The target is a YCII-related domain protein from Pacificibacter.

Target sequence: MSIIPADQNLFYVDIEYKVALDQVAPYLEAHLAFVDEGYARGFFLASGPKVPRSGGSILATAPERGLLEEFLARDPFVTHGLITLILTEFTPRRTVAGL

Starting minibinder sequence: SPERRLEEAIRRFQEILSRLQRQVEMLEFDIDLTAQNAPNSPEARRLLERLRRELKPLAREVLAELRREAAKVPEAAGEARHFAAHLERIIGS

Backbone model:
Amino acid sequence: MSIIPADQNLFYVDIEYKVALDQVAPYLEAHLAFVDEGYARGFFLASGPKVPRSGGSILATAPERGLLEEFLARDPFVTHGLITLILTEFTPRRTVAGL
Amino acid sequence: SPERRLEEAIRRFQEILSRLQRQVEMLEFDIDLTAQNAPNSPEARRLLERLRRELKPLAREVLAELRREAAKVPEAAGEARHFAAHLERIIGS
């Protein structure tokens, strides 16, 4: 069984902090719980802080863009206005085996 | 079915490991924040030391929980060993 369903695109979620890290800190635990939900629902494939930590990155998949956008809008970092988020969708025409 | 039991066990193992992942990510964030605000401070050094000292007991706690859950599903022993390998590396370091 492929990790990426045959009829689904990939998404890169590009996150940049709009505020200093000390303003982000109070929401970090809730954000990480939201990220856990993303994995549990099968949206998130990989995620982590950028290097250096100017924001974060998420590699995701979904049956349609709108479903993923609706989920991402629930991120505490989004609802508290702490980040800019750019969602890039692409068709995975070539992958390593097992994806 | 054996396949369903294995899938459920893998999800449970991932849930158990996510607790460690969250703790590590929160500590790493605190270290970066402290270093950004006060580089080379005694506080930054203490947080780095805390991260090192706390990873082992946390990894032991998570490994114990993983093993208890794996014992319930013998079909998942191979997957449990896979998840345990990382934890054992942390404990032994």

All structures and binding effects described here are computed, and none has been measured.

The first variant swaps Glu61 to Arg in the binder's second helix, and the result is a predicted gain. Neither side chain makes a lasting contact with the target, so the contacts do not explain it. Replacing a negative charge with a positive one may improve the charge balance within the binder or its long-range attraction to the target. This variant becomes the template, the best design so far, on which the next swap is made.

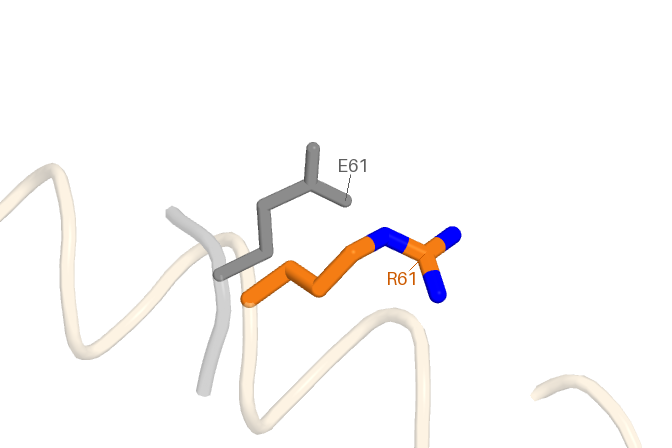
Binder Glu61 to Arg, with the old binder laid onto the new pose, the old side chain gray and the new one orange; target residues, blue in close-ups, are too distant to appear here. Only one of the repeated predictions is pictured each time, with dashes for its possible hydrogen bonds; some don't hold up in repeat predictions, and the text doesn't count them.

Swapping Ser18 to Arg in the binder's first helix leaves predicted binding about the same. The serine only grazes target Asp36, while the longer arginine rests against it. The two carry opposite charges but form no salt bridge, and the closer contact alone brings no evident benefit. The template keeps Ser18.

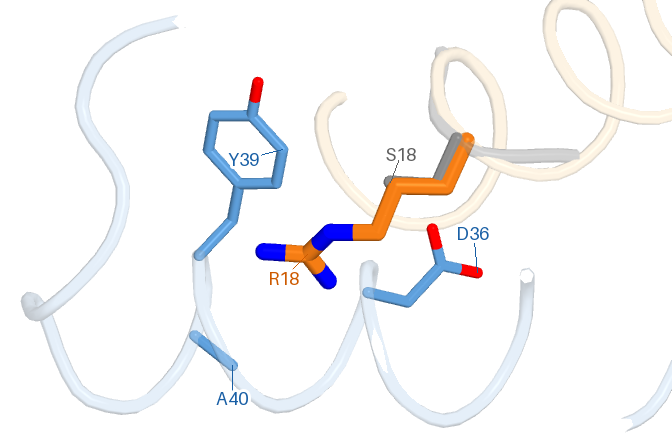
Binder Ser18 to Arg, shown with target Asp36, Tyr39 and Ala40.

With Glu25 to Val, also in the first helix, the modelled interaction gets much weaker. Both side chains lie against target Leu32, so no lost partner accounts for the drop. Valine is shorter, branches next to the backbone and is less suited to a helix than glutamate. It may therefore fit the leucine less well or unsettle the helix, even though it is more hydrophobic. Glu25 stays.

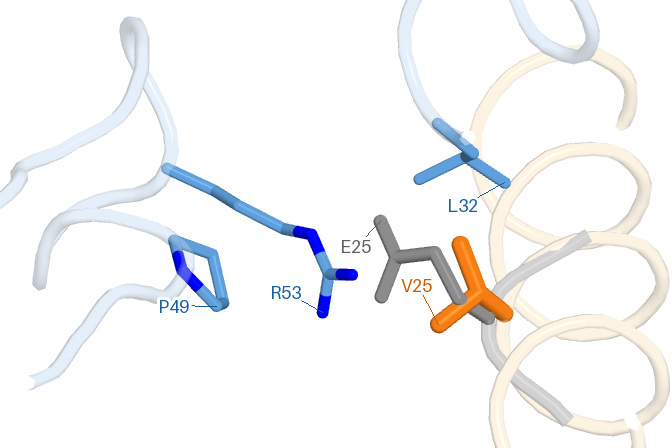
Binder Glu25 to Val, beside target Leu32, Pro49 and Arg53.

One turn earlier in that helix, Arg22 to Tyr brings a large predicted loss. The arginine does two jobs, leaning on target Leu32 and forming a salt bridge with target Asp36. With tyrosine, the binder can no longer be placed reliably on the target, so its new contacts are unknown. A rigid, neutral ring is probably a poor substitute for a flexible chain that offers both carbon surface and a positive tip. The template retains Arg22.

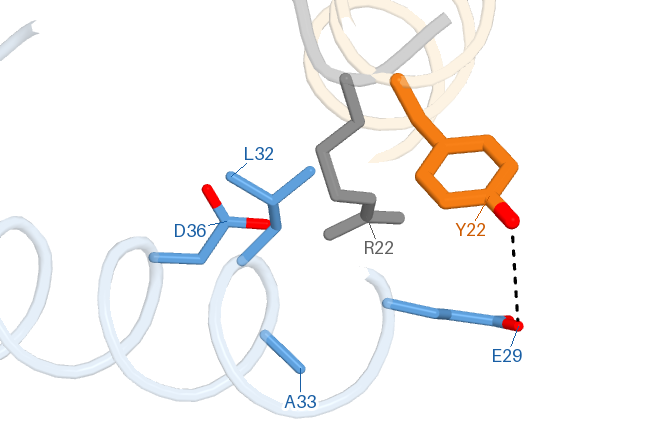
Binder Arg22 to Tyr, with target Glu29, Leu32, Ala33 and Asp36.

Leu33 to Pro, farther along the binder's first helix, is predicted to weaken binding greatly. The leucine touches target Leu21 and Asp22, whereas the proline variant has no dependable binding arrangement. Proline lacks the backbone amide hydrogen that helical hydrogen bonding requires, and its ring crowds the preceding turn. It likely distorts the helix that faces the target, and the swap is dropped.

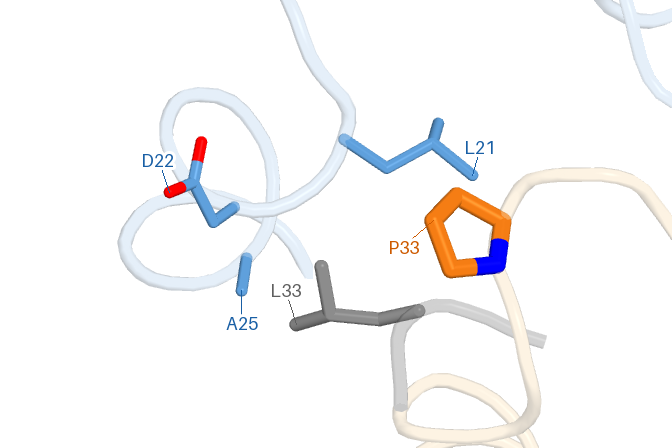
Binder Leu33 to Pro, near target Leu21, Asp22 and Ala25.

The next variant, Ser18 to Ala, makes no appreciable difference to the modelled interaction. Like serine, alanine is only just within reach of target Asp36. Since a small polar, a small nonpolar and a long charged side chain all fare alike, this binder position appears to contribute little. The template is unchanged.

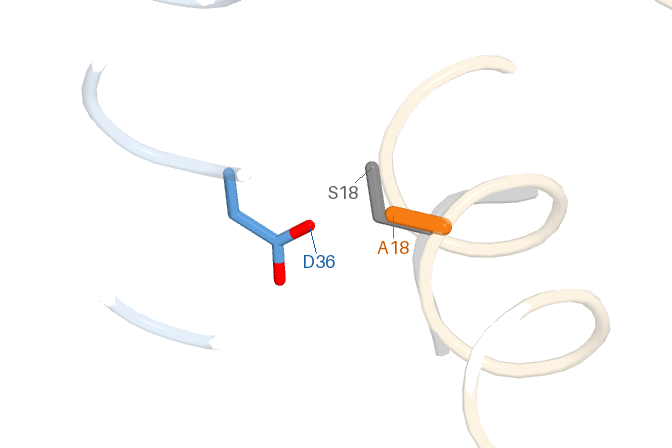
Binder Ser18 to Ala, opposite target Asp36.

When Phe29 is swapped to Trp in the first helix, predicted binding is far weaker. The phenylalanine nestles among target Leu21, Val24, Ala25 and Leu28, a nonpolar patch of helical surface, and also meets Arg53 from a target loop. The tryptophan variant yields no trustworthy complex. Although tryptophan is also aromatic, its double ring is larger and carries a polar NH group, which suggests that this site is selective about shape. Phe29 remains.

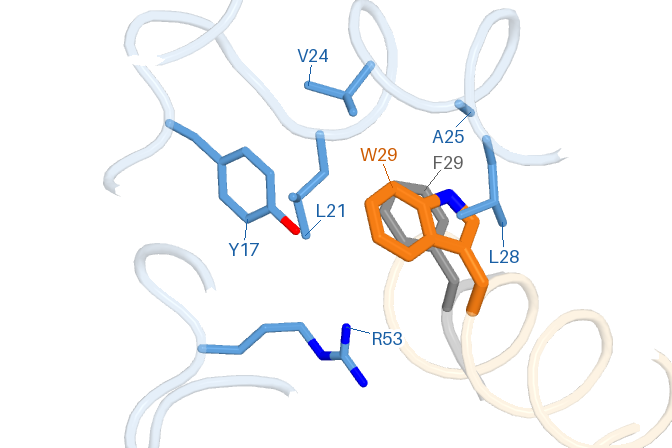
Binder Phe29 to Trp, among target Tyr17, Leu21, Val24, Ala25, Leu28 and Arg53.

Met26 to Trp, on the same face of the binder helix, gives a predicted loss. In the template, the methionine lies along target Glu29 and Leu32. Tryptophan gives up both and meets target Leu28 instead. A slender, flexible methionine can presumably follow this helical surface in a way that a broad, flat ring cannot. The template keeps Met26.

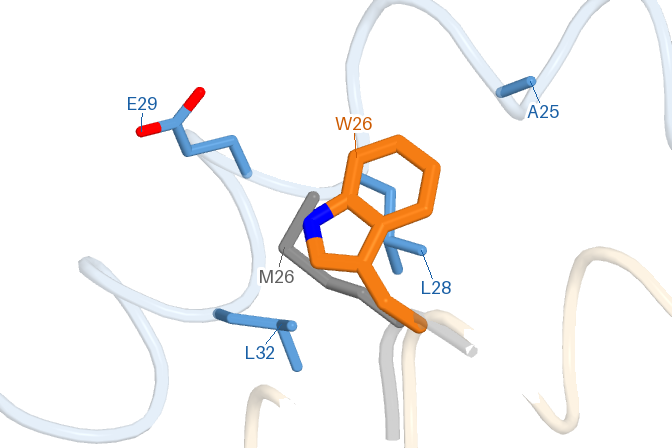
Binder Met26 to Trp, with target Ala25, Leu28, Glu29 and Leu32.

In the binder's second helix, Glu65 to Arg produces neither a predicted gain nor a loss. The position has no persistent contact with the target before or after. This is the same charge reversal that was made one turn away at position 61, so extra positive charge alone seems insufficient to explain that earlier gain. The swap is not carried forward.

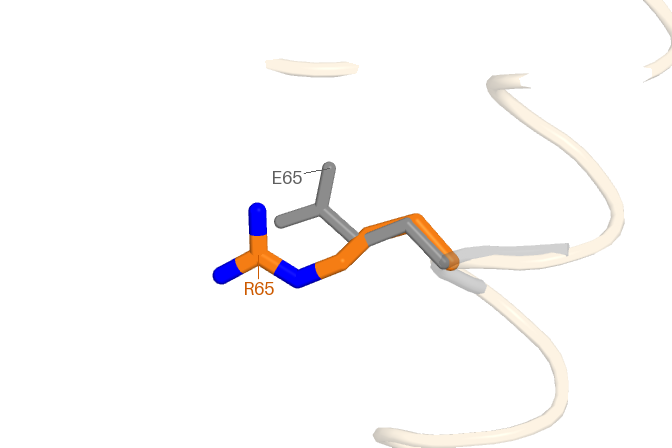
Binder Glu65 to Arg, with no target residue near enough to be drawn.

Asn37 to Lys, toward the end of the first helix, is predicted to strengthen binding. The asparagine has no regular partner on the target, but lysine reaches target Asp22, settles against it and forms a salt bridge. Its greater length and positive charge probably supply the gain by adding an ion pair at the rim of the interface. This variant, carrying both Lys37 and Arg61, becomes the template.

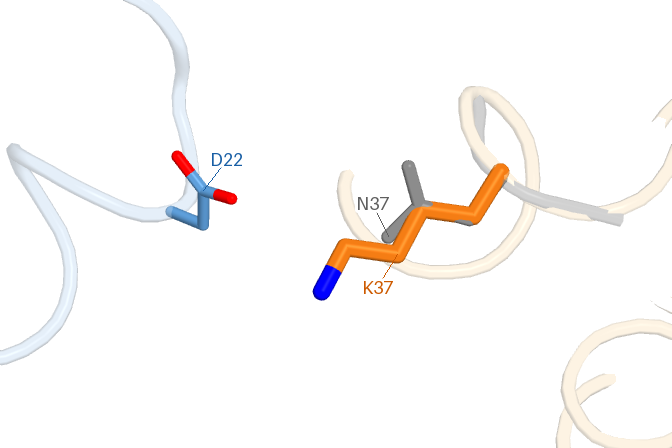
Binder Asn37 to Lys, shown with target Asp22.

In the binder loop that follows the first helix, Asn40 to Leu makes the modelled interaction much weaker. Neither residue stays in touch with the target. Elsewhere, binder Arg22 gains close contact with target Asp36, as does binder Met26 with target Leu28, so the contacts offer no reason for the loss. Asparagine can adopt turn conformations that leucine tolerates poorly, and the loop may depend on that ability. Asn40 is retained.

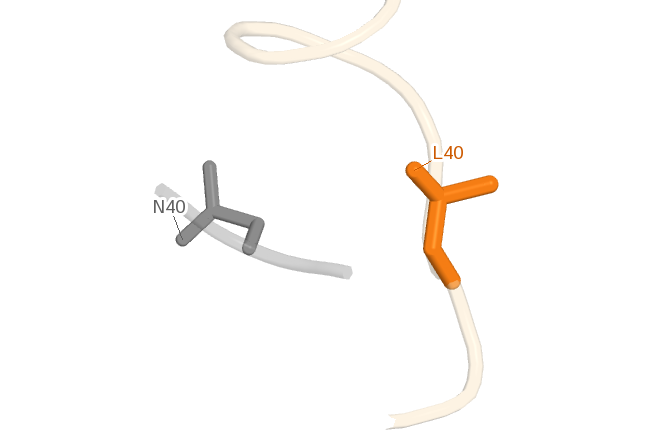
Binder Asn40 to Leu, with the old binder laid onto the new pose and no target residue close enough to show.

Swapping binder Phe29 to Val leads to a large predicted loss. The ring's contacts with target Leu21, Val24, Ala25, Leu28 and Arg53 give way to a complex too uncertain to interpret. Valine is nonpolar but probably too short to span this patch. Together with the tryptophan variant, this points to a need for a side chain of about phenylalanine's size and shape, and the template keeps it.

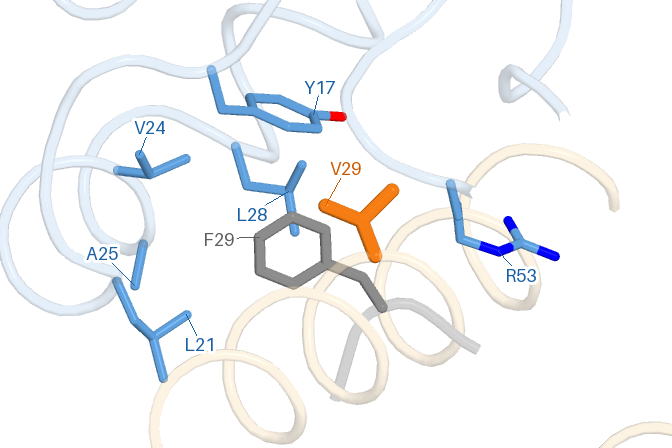
Binder Phe29 to Val, among target Tyr17, Leu21, Val24, Ala25, Leu28 and Arg53.

With binder Lys37 to Tyr, predicted binding is weaker. Tyrosine still reaches target Asp22, but a hydrogen bond replaces the lysine's salt bridge and close side-chain contact. Both neutral residues seen here, asparagine and tyrosine, fall short of lysine, which suggests that the aspartate is better served by a positive partner. Lys37 stays.

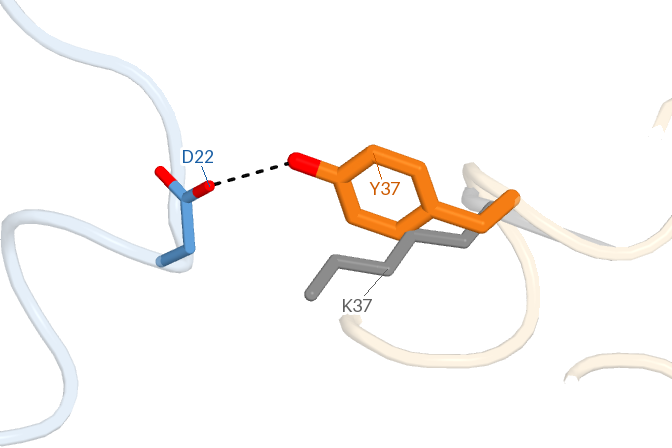
Binder Lys37 to Tyr, beside target Asp22.

Glu28 to Lys, in the binder's first helix, is predicted to weaken binding. Either side chain merely brushes target Arg53, so direct contact changes little. Charges act over a distance, however, and the swap may turn a mild attraction to the arginine into repulsion. The template holds on to Glu28.

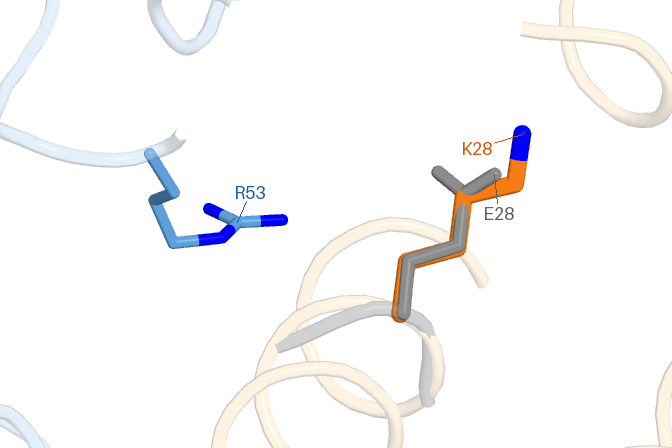
Binder Glu28 to Lys, near target Arg53.

After the swap of binder Leu33 to Ala, the modelled interaction gets stronger. Alanine keeps the leucine's contact with target Leu21 and gives up the one with target Asp22. Meanwhile, binder Gln36 gains a hydrogen bond to the backbone of target Leu21, and binder Met26 comes against target Leu28. The smaller side chain, which also suits a helix well, may let the binder sit closer so that its neighbours engage better. Ala33 joins Lys37 and Arg61 in the template.

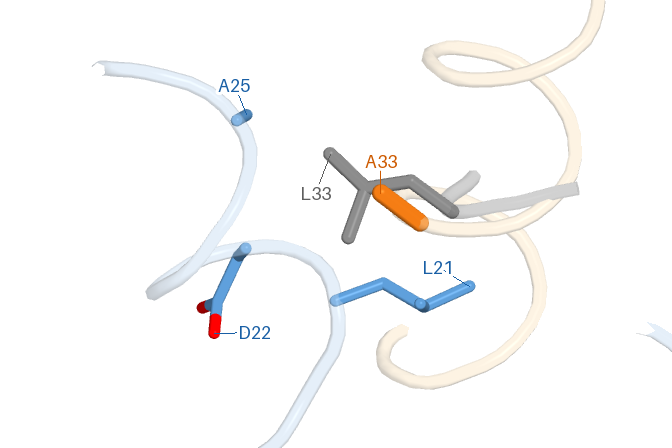
Binder Leu33 to Ala, with target Leu21, Asp22 and Ala25.

At the same position, Ala33 to Tyr causes a large predicted loss. Tyrosine touches both target Leu21 and Asp22, as leucine did, and the hydrogen bond from binder Gln36 to the backbone of target Leu21 disappears. The bulky ring plausibly props the two surfaces apart, gaining a contact of its own at a neighbour's expense. Ala33 is kept.

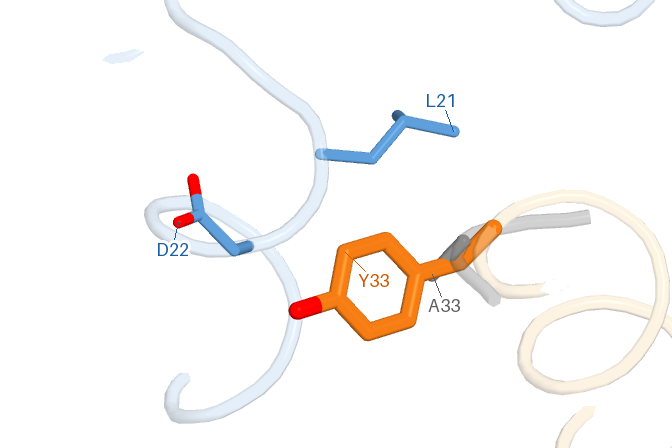
Binder Ala33 to Tyr, next to target Leu21 and Asp22.

With binder Ala33 to Ser, predicted binding is much weaker. Serine preserves the contact with target Leu21 and even adds a hydrogen bond to the backbone of target Asp22, so the contacts alone do not account for the result. Its hydroxyl may cost more to remove from water than the new bond repays, and serine supports a helix less well than alanine. Small size is apparently not enough, and the template stays as it is.

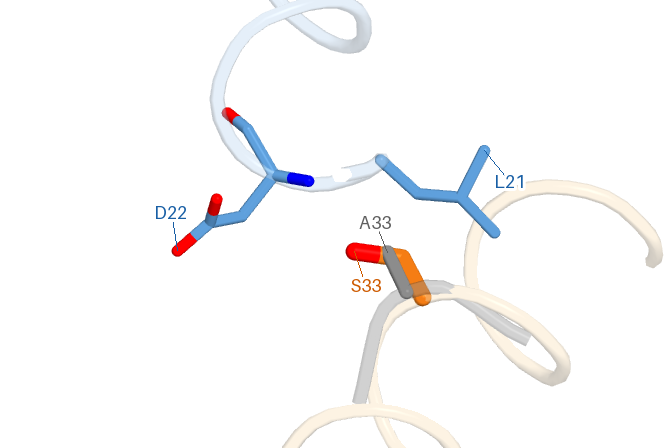
Binder Ala33 to Ser, shown with target Leu21 and Asp22.

The best design overall combines Glu61 to Arg, Asn37 to Lys and Leu33 to Ala, and its predicted binding is far stronger than that of the starting design.

Final minibinder sequence: SPERRLEEAIRRFQEILSRLQRQVEMLEFDIDATAQKAPNSPEARRLLERLRRELKPLARRVLAELRREAAKVPEAAGEARHFAAHLERIIGS

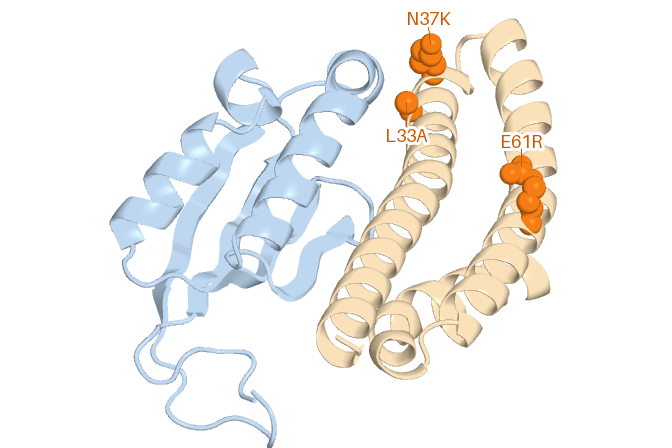
The whole final complex, with the target pale blue, the binder pale orange and the side chains that differ from the start (Ala33, Lys37 and Arg61) as orange spheres.

Against this target, the predictions favor a binder that presents one helix with a nonpolar centre and complementary charges around it. At the centre, binder Phe29 covers target Leu21, Val24, Ala25 and Leu28 and reaches Arg53, while the flexible binder Met26 lies along target Leu28 and Glu29. Binder position 33 does best with a small, nonpolar alanine against target Leu21, which appears to leave room for binder Gln36 to hydrogen bond to that residue's backbone.

Around this centre, the predictions favor long, positive side chains facing the target's aspartates. Binder Arg22 forms a salt bridge with target Asp36 and shares target Leu32 with binder Glu25. Binder Lys37 stays against target Asp22, although their salt bridge is not seen in the final model. Acidic residues seem to suit target Arg53, with binder Glu28 nearby and binder Asp32, which no variant alters, forming a salt bridge. Binder Ser18 hydrogen bonds to target Asp36 in the final model, though the earlier swaps there make little difference. Away from the interface, binder Arg61 and Asn40 are preferred for reasons the contacts do not reveal.

The swaps predicted to weaken binding show what to avoid in the binder: a larger or smaller side chain in place of Phe29, bulky rings at positions 22, 26, 33 and 37, proline or serine at 33, valine at 25, lysine at 28, and leucine in the loop at 40.